Researcher: The binder, an antibody Fv, covers a mostly helical surface and the neighbouring N-terminal loop of an HPt domain-containing protein from a Rhodospirillaceae bacterium.

The target is: MASEPGPAIDLDHLGIYTQGNRDLELELLTMFLPNAQGYVDAMAEQAEVVHDSEAWWMSAHSLKGVSLGVGAGQLAELAEAAELLRDGAAHRRQEQIAALRSALERVRRFVAELG

The starting binder, numbered sequentially along each chain, is: VH: QVQLVQSGAEVKKPGSSVKVSCKASGGSKIYNRISWVRQAPGQGLEWMGWIIVNVGAANYAQKFQGRVIITADESSNTAYMELNSLKSEDTAVYYCAKHYSYWFDSDSDSDPGFFLIWGQGTMVTVSS VL: DIVLTQTPLSLPVSLGDQASISCRSSQSIDDFFGFNYLHWYLQKPGQSPKLLIYKASSRASGVPDRFSGSGSGTDFTLKISRVEAEDLGVYFCSQLSLDSPVTFGAGTKLELK

Co-folded model of the target and the binder:
């Protein structure tokens, strides 16, 4: 049995707002990627410092919002889990960062193949 | 295949508590969200709350806040629901339900979407 | 919280009849901010609910084509083109999203006249 997760971006979701315009989809995703990377990088710094839990939560919350907007479901689910780790153990926050980085790389590859 | 197996039926007295278990197998272990839903005889479904097993964070329906405790044991992939201060009105079948995630649980033959996969149910009878 | 209102609550039928069940939500169901989806479940007597229709109109694996779902926004409909004995039970609509409470309609009991 082969196991493949769902697509990195739900184009049917994104298409609700772009009406299937591929150029607009690529523009939104190209703007999304550096913003998402910035939030994950900020969280990685904050994962080393347990006392900065508000900054962690704000970065996770922002990542969830932008991910939902473009249909990046896996990132959105992982960002919600990250929000819930606001006061969690440092090792769990570190594990979440690894998962977020992997999911973001999947999105990056998806966008590269789309364009 | 995701499968959920719940603990057996219980008969309880008013004022006591009950703890129902729900063991999940199959599916992804990373982001495993389990809801608890009850159904009194002849009645509809009441959502009680959920937990993300590998995170340990729970969320509760307002009606049950303060009476229900939802916990999990990540190593056994088991969720628990404990309901305190039982009354006869708490007599119901208690279901656990896995939040199926297309992005975590799917494979090439999976249905796309977010939906619930249900356990078999646990009858809890509260009587004096 | 999204309130789901099902009508009718009881639907007596003869085998072979067409059946139609409505679910109306208090807010528009769209997937912009949480992947909000409207689903239908069938609960047969003595059993747990089982997924029938997901995302308003898609049949789950193994569900016969006599079942169809339609609707968007606030108004959703489940239809059974020819009711069979195995279709009897209680039908629930449900809303599921990423981070908000799960909500259910009150249910529609499909039963023989």
């Amino acid at each position: 049995m082969a196991s493949e997760p769902g697509p990195a971006i739900d184009l049917d979701h994104l298409g609700i707002y772009t009406q299937g315009n591929r150029d607009l989809e690529l523009e939104l995703l190209t703007m999304f990627l550096p913003n998402a990377q910035g939030y994950v990088d900020a969280m990685a710094e904050q994962a080393e410092v347990v006392h900065d839990s508000e900054a962690w939560w704000m970065s996770a919350h922002s990542l969830k919002g932008v991910s939902l907007g473009v249909g990046a479901g896996q990132l959105a689910e992982l960002a919600e889990a990250a929000e819930l780790l606001r006061d969690g153990a440092a090792h769990r926050r570190q594990e979440q960062i690894a998962a977020l980085r992997s999911a973001l790389e999947r999105v990056r590859r998806f966008v590269a193949e789309l364009g | 295949q995701v499968q959920l197996v719940q603990s057996g039926a219980e008969v309880k007295k008013p004022g006591s508590s009950v703890k129902v278990s729900c063991k999940a197998s199959g599916g992804s272990k990373i982001y495993n969200r389990i809801s608890w839903v009850r159904q009194a005889p002849g009645q509809g479904l009441e959502w009680m709350g959920w937990i993300i097993v590998n995170v340990g964070a729970a969320n509760y329906a307002q009606k049950f806040q303060g009476r229900v405790i939802i916990t999990a044991d990540e190593s056994s992939n088991t969720a628990y629901m404990e309901l305190n201060s039982l009354k006869s009105e708490d007599t119901a079948v208690y279901y656990c339900a896995k939040h199926y995630s297309y992005w975590f649980d799917s494979d090439s033959d999976s249905d796309p979407g977010f939906f619930l996969i249900w356990g078999q149910g646990t009858m809890v009878t509260v009587s004096s | 919280d999204i309130v789901l209102t099902q009508t009718p609550l009881s639907l007596p039928v003869s085998l072979g009849d067409q059946a139609s069940i409505s679910c109306r939500s208090s807010q528009s169901i769209d997937d912009f901010f949480g992947f909000n989806y409207l689903h239908w479940y069938l609960q047969k007597p003595g059993q747990s609910p089982k997924l029938l229709i997901y995302k308003a109109s898609s049949r789950a694996s193994g569900v016969p084509d006599r079942f169809s779902g339609s609707g968007s926004g606030t108004d959703f409909t489940l239809k059974i083109s020819r009711v069979e004995a195995e279709d009897l039970g209680v039908y629930f609509c449900s809303q599921l999203s990423l981070d908000s409470p799960v909500t259910f309609g009150a249910g529609t009991k499909l039963e023989l006249k």

Modeller: All structures and binding effects here are computed, and would need confirming by experiment. Each variant is compared with the reference, the best design so far.

Researcher: Heavy-chain R33 forms a salt bridge with target E80, and heavy-chain F114 packs against target E77. Do R33D and F114L together improve binding?

Modeller: No, the prediction is a regression, with no reliable pose. Aspartate probably repels E80, though the leucine may contribute too.

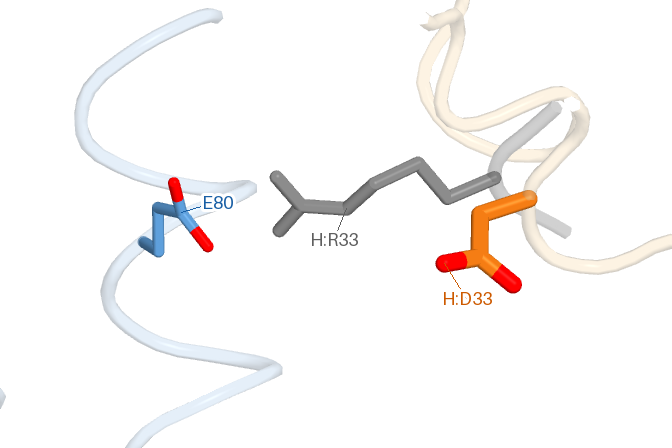
Heavy-chain R33D is overlaid on the earlier pose near target E80, with the old side chain gray, the new orange and the target blue. Here and below, any dashes link polar atoms that lie close in one sampled model; the text goes by what most predictions agree on, which may be fewer bonds.

Researcher: Light-chain F32 touches target Y17, while light-chain F35 lies against target H13, L68, G71 and G73. If I introduce F32K and F35W, does binding go down?

Modeller: Yes, it is predicted to drop, and the placement becomes uncertain. Tryptophan may be too bulky for that shallow patch, but the changes cannot be separated.

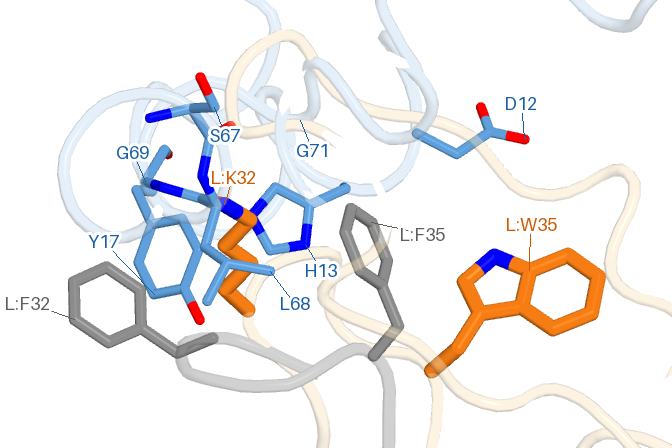
Light-chain F32K and F35W are overlaid on the earlier pose near target H13, Y17 and L68.

Researcher: Heavy-chain R33 pairs with target E80, and light-chain D99 with target K64. Are R33K and D99F likely to strengthen binding?

Modeller: Yes, the prediction improves, and this becomes the reference. Lysine keeps the E80 salt bridge. Phenylalanine packs against target H61, K64 and L68, and light-chain L98 gains a backbone hydrogen bond to K64. Burying that surface may outweigh the lost charge pair, though neither change is isolated.

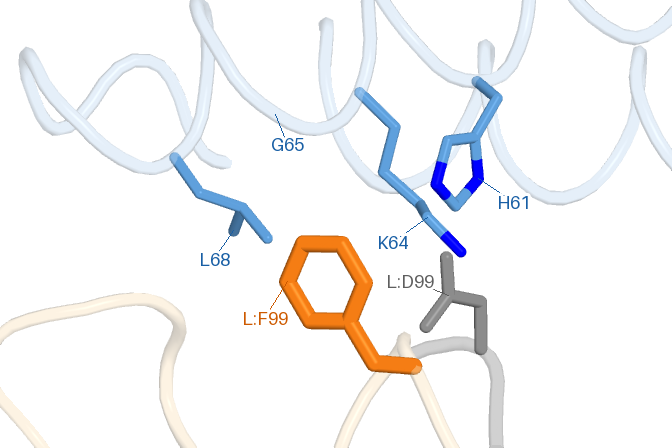
Light-chain D99F is shown in the new pose with target H61, K64, G65 and L68.

Researcher: Heavy-chain D105 has no steady contact. Light-chain F32 touches target Y17 and makes a backbone hydrogen bond to target H13. Would D105L with F32Y be worth keeping?

Modeller: No, predicted binding declines sharply, leaving no dependable pose. An exposed leucine or the added hydroxyl could be responsible; the contacts do not say which.

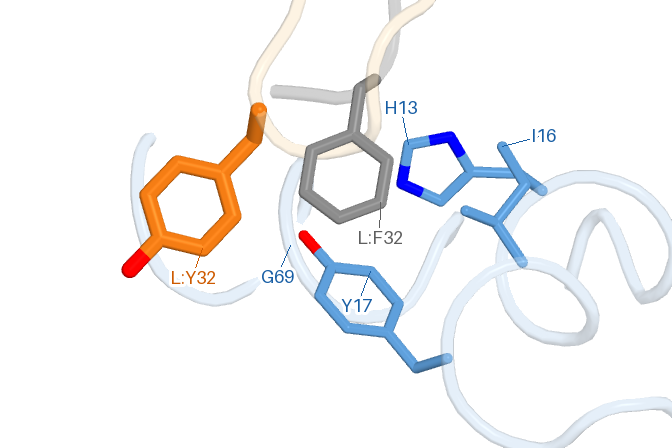
Light-chain F32Y is overlaid on the earlier pose near target H13, I16 and Y17.

Researcher: Heavy-chain I52 sits against target A81 and L84, and heavy-chain P112 grazes target D10. Do I52M and P112R represent an improvement?

Modeller: No, modelled binding is about the same, so the reference stays. Methionine keeps both contacts and reaches target E80, while arginine finds no steady partner. Position 52 seems to tolerate another hydrophobic shape.

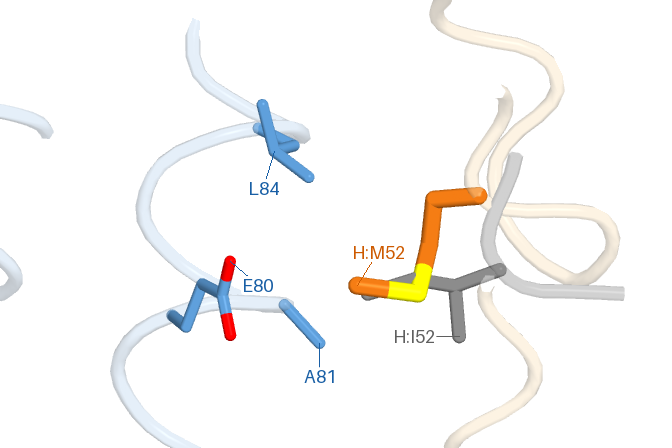
Heavy-chain I52M is shown with target E80, A81 and L84.

Researcher: Heavy-chain W103 covers target G6, D10, G73 and Q74, and light-chain F99 covers target H61, K64 and L68. With W103L and F99W, does binding go down?

Modeller: Yes, it falls steeply in the prediction, and no convincing pose emerges. Leucine probably cannot replace the broad ring lying over those glycines, and the new tryptophan may crowd its site.

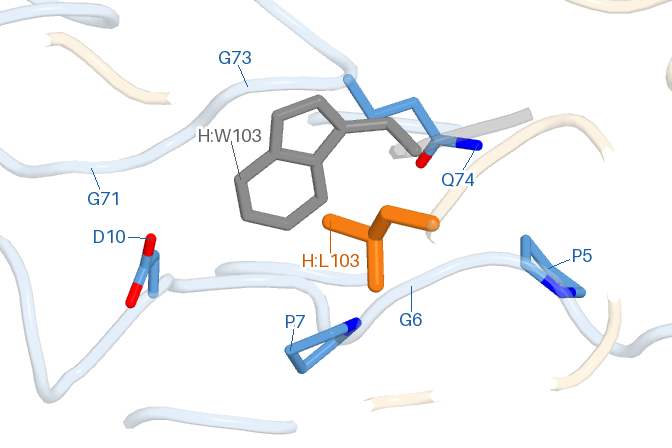
Heavy-chain W103L is overlaid on the earlier pose near target G6, D10, G73 and Q74.

Researcher: Heavy-chain Y102 rests on target G6 and P7. Is Y102N likely to strengthen binding?

Modeller: No, it is predicted to weaken it. Asparagine only brushes target P5 and G6. Aromatic rings stack well on proline, and a small amide likely forfeits that.

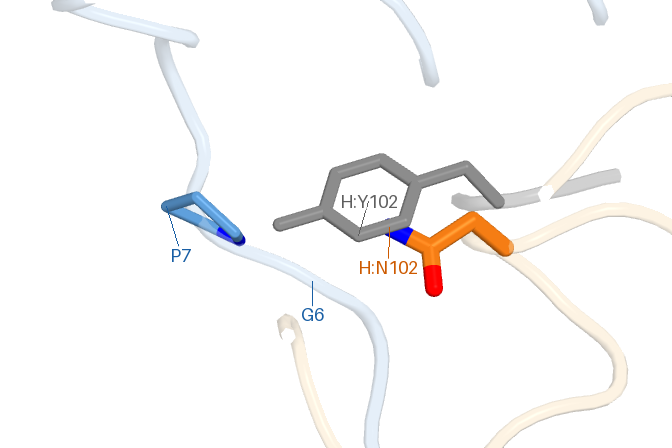
Heavy-chain Y102N is shown with target G6 and P7.

Researcher: Heavy-chain F114 now makes only glancing contact with target E77. Would F114R be worth keeping?

Modeller: Yes, computed binding improves, making this the reference. Arginine also just grazes E77 here, but a positive charge beside that glutamate plausibly helps, something neither phenylalanine nor leucine offers.

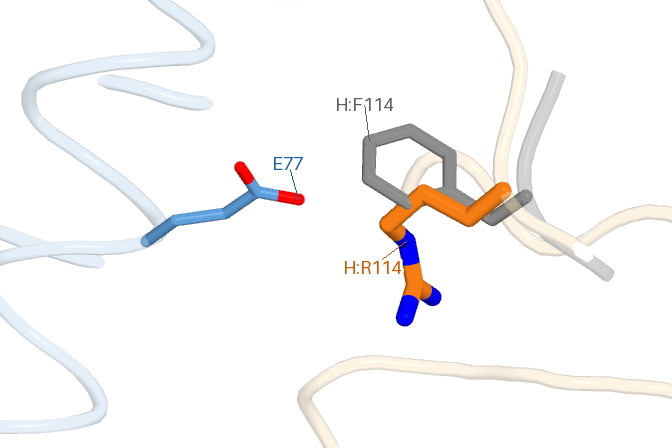
Heavy-chain F114R is shown with target E77.

Researcher: Heavy-chain V55 touches target L85, and heavy-chain F104 touches target Q74 and L78. Do V55G and F104I improve binding?

Modeller: No, the prediction is a large regression. Glycine scarcely reaches L85, and isoleucine keeps L78 but trades Q74 for target E77. Both side chains shrink, so lost hydrophobic cover at either site could explain it.

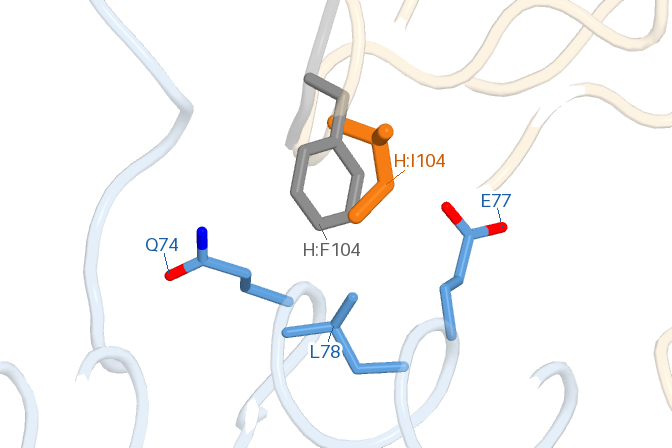
Heavy-chain F104I is shown with target Q74, E77 and L78.

Researcher: Heavy-chain S101 hydrogen-bonds to target E77. If I introduce S101P, does binding go down?

Modeller: Yes, predicted binding drops heavily. Proline cannot donate that bond. Heavy-chain Y102 gains contacts, including a backbone hydrogen bond to E77, but heavy-chain F104 loses target Q74 and L78. The missing hydroxyl and a reshaped loop probably both cost something.

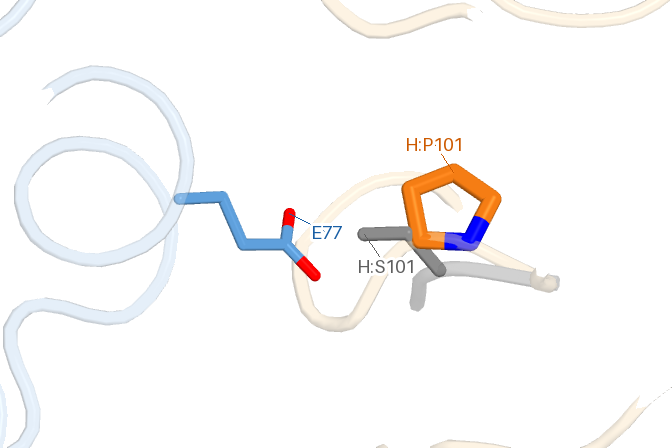
Heavy-chain S101P is shown with target E77.

Researcher: Heavy-chain V53 has no steady contact. Light-chain F32 packs against target I16 and Y17, with its backbone bonded to target H13. Are V53I and F32G likely to strengthen binding?

Modeller: Yes, the prediction is better, and both enter the reference. Isoleucine still has no steady partner and glycine merely skims H13, so contacts do not explain the gain. The ring at light-chain 32 appears dispensable, at least in this pairing.

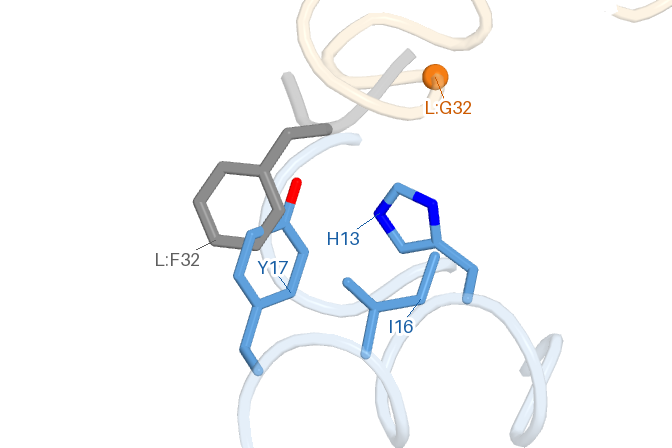
Light-chain F32G is shown with target H13, I16 and Y17.

Researcher: Light-chain L98 touches target K64, L68 and A76, with a backbone hydrogen bond to K64. Light-chain F99 lies on target H61, K64 and L68. Would L98Q with F99Y be worth keeping?

Modeller: No, modelled binding declines greatly. Glutamine retains only L68, tyrosine has no steady contact, and light-chain F35 loses L68. Added polarity seems to disrupt this largely hydrophobic packing.

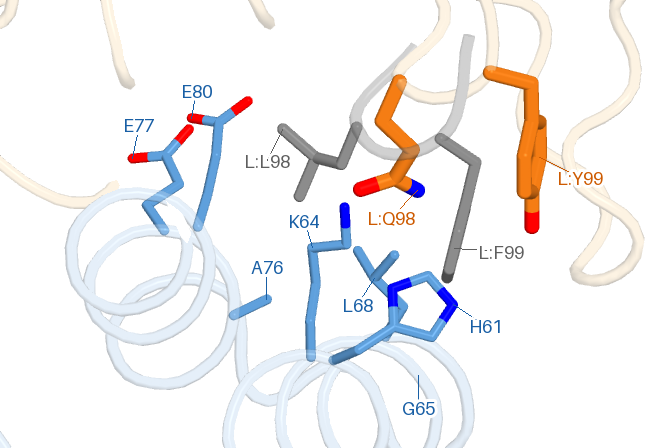
Light-chain L98Q and F99Y are shown with target H61, K64, L68 and A76.

Researcher: Heavy-chain S101 still donates its hydrogen bond to target E77. Does S101A represent an improvement?

Modeller: No, it is predicted to be far worse. Alanine hardly touches E77. Since it removes only the hydroxyl, that hydrogen bond is probably central, consistent with the proline variant.

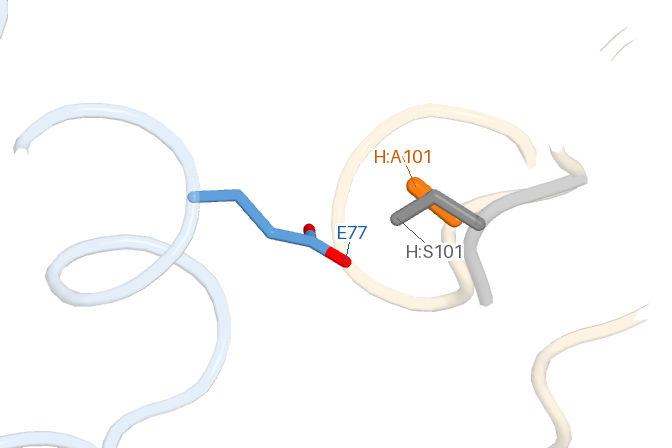
Heavy-chain S101A is shown with target E77.

Researcher: Heavy-chain I52 contacts target A81 and L84, and light-chain D31 brushes target I16. With I52V and D31E, does binding go down?

Modeller: No, the prediction holds roughly steady, and the reference stays. Valine keeps both contacts, while glutamate only grazes target H13. Both conservative changes seem tolerated.

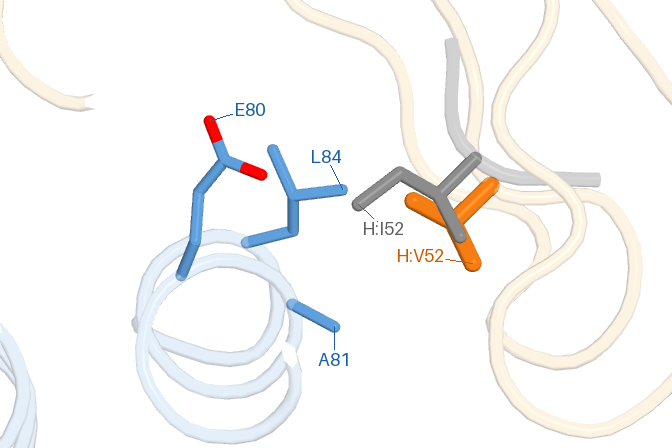
Heavy-chain I52V is shown with target E80, A81 and L84.

Researcher: Which design is best overall?

Modeller: The one carrying heavy-chain R33K, V53I and F114R with light-chain F32G and D99F. It is predicted to bind far better than the start, with a confident interface in which heavy-chain R114 forms a salt bridge to target E77.

Its sequence is: VH: QVQLVQSGAEVKKPGSSVKVSCKASGGSKIYNKISWVRQAPGQGLEWMGWIIINVGAANYAQKFQGRVIITADESSNTAYMELNSLKSEDTAVYYCAKHYSYWFDSDSDSDPGRFLIWGQGTMVTVSS VL: DIVLTQTPLSLPVSLGDQASISCRSSQSIDDGFGFNYLHWYLQKPGQSPKLLIYKASSRASGVPDRFSGSGSGTDFTLKISRVEAEDLGVYFCSQLSLFSPVTFGAGTKLELK

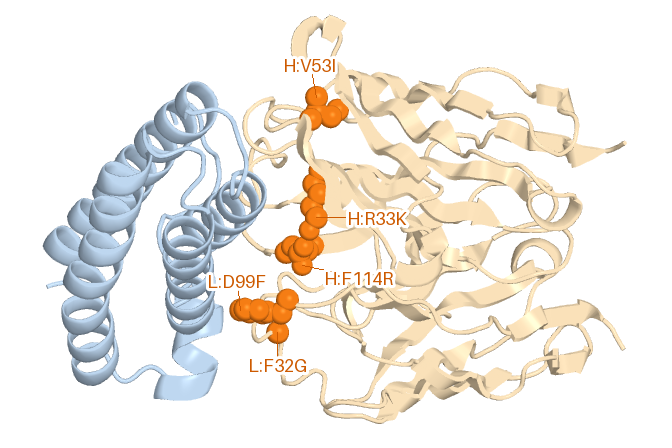
The final complex shows the target in pale blue, the binder in pale orange and the changed side chains as orange spheres.

Researcher: What does this target want from a binder?

Modeller: The predictions favor positive charges at heavy-chain 33 and 114, facing target E80 and E77, and serine at heavy-chain 101 to hydrogen-bond with E77. They favor aromatics at heavy-chain 102 to 104, covering the target's N-terminal loop, Q74 and L78. Around target L68, they favor light-chain F35, L98 and F99. Hydrophobic heavy-chain residues 52 and 55 cover target L84 and L85, with some freedom of shape at 52.

The clearest things to avoid are losing the heavy-chain S101 hydroxyl or Y102 ring. Paired changes also argue, less directly, against an acid facing target E80, smaller side chains at heavy-chain 55, 103 and 104, and extra polarity or bulk around target L68.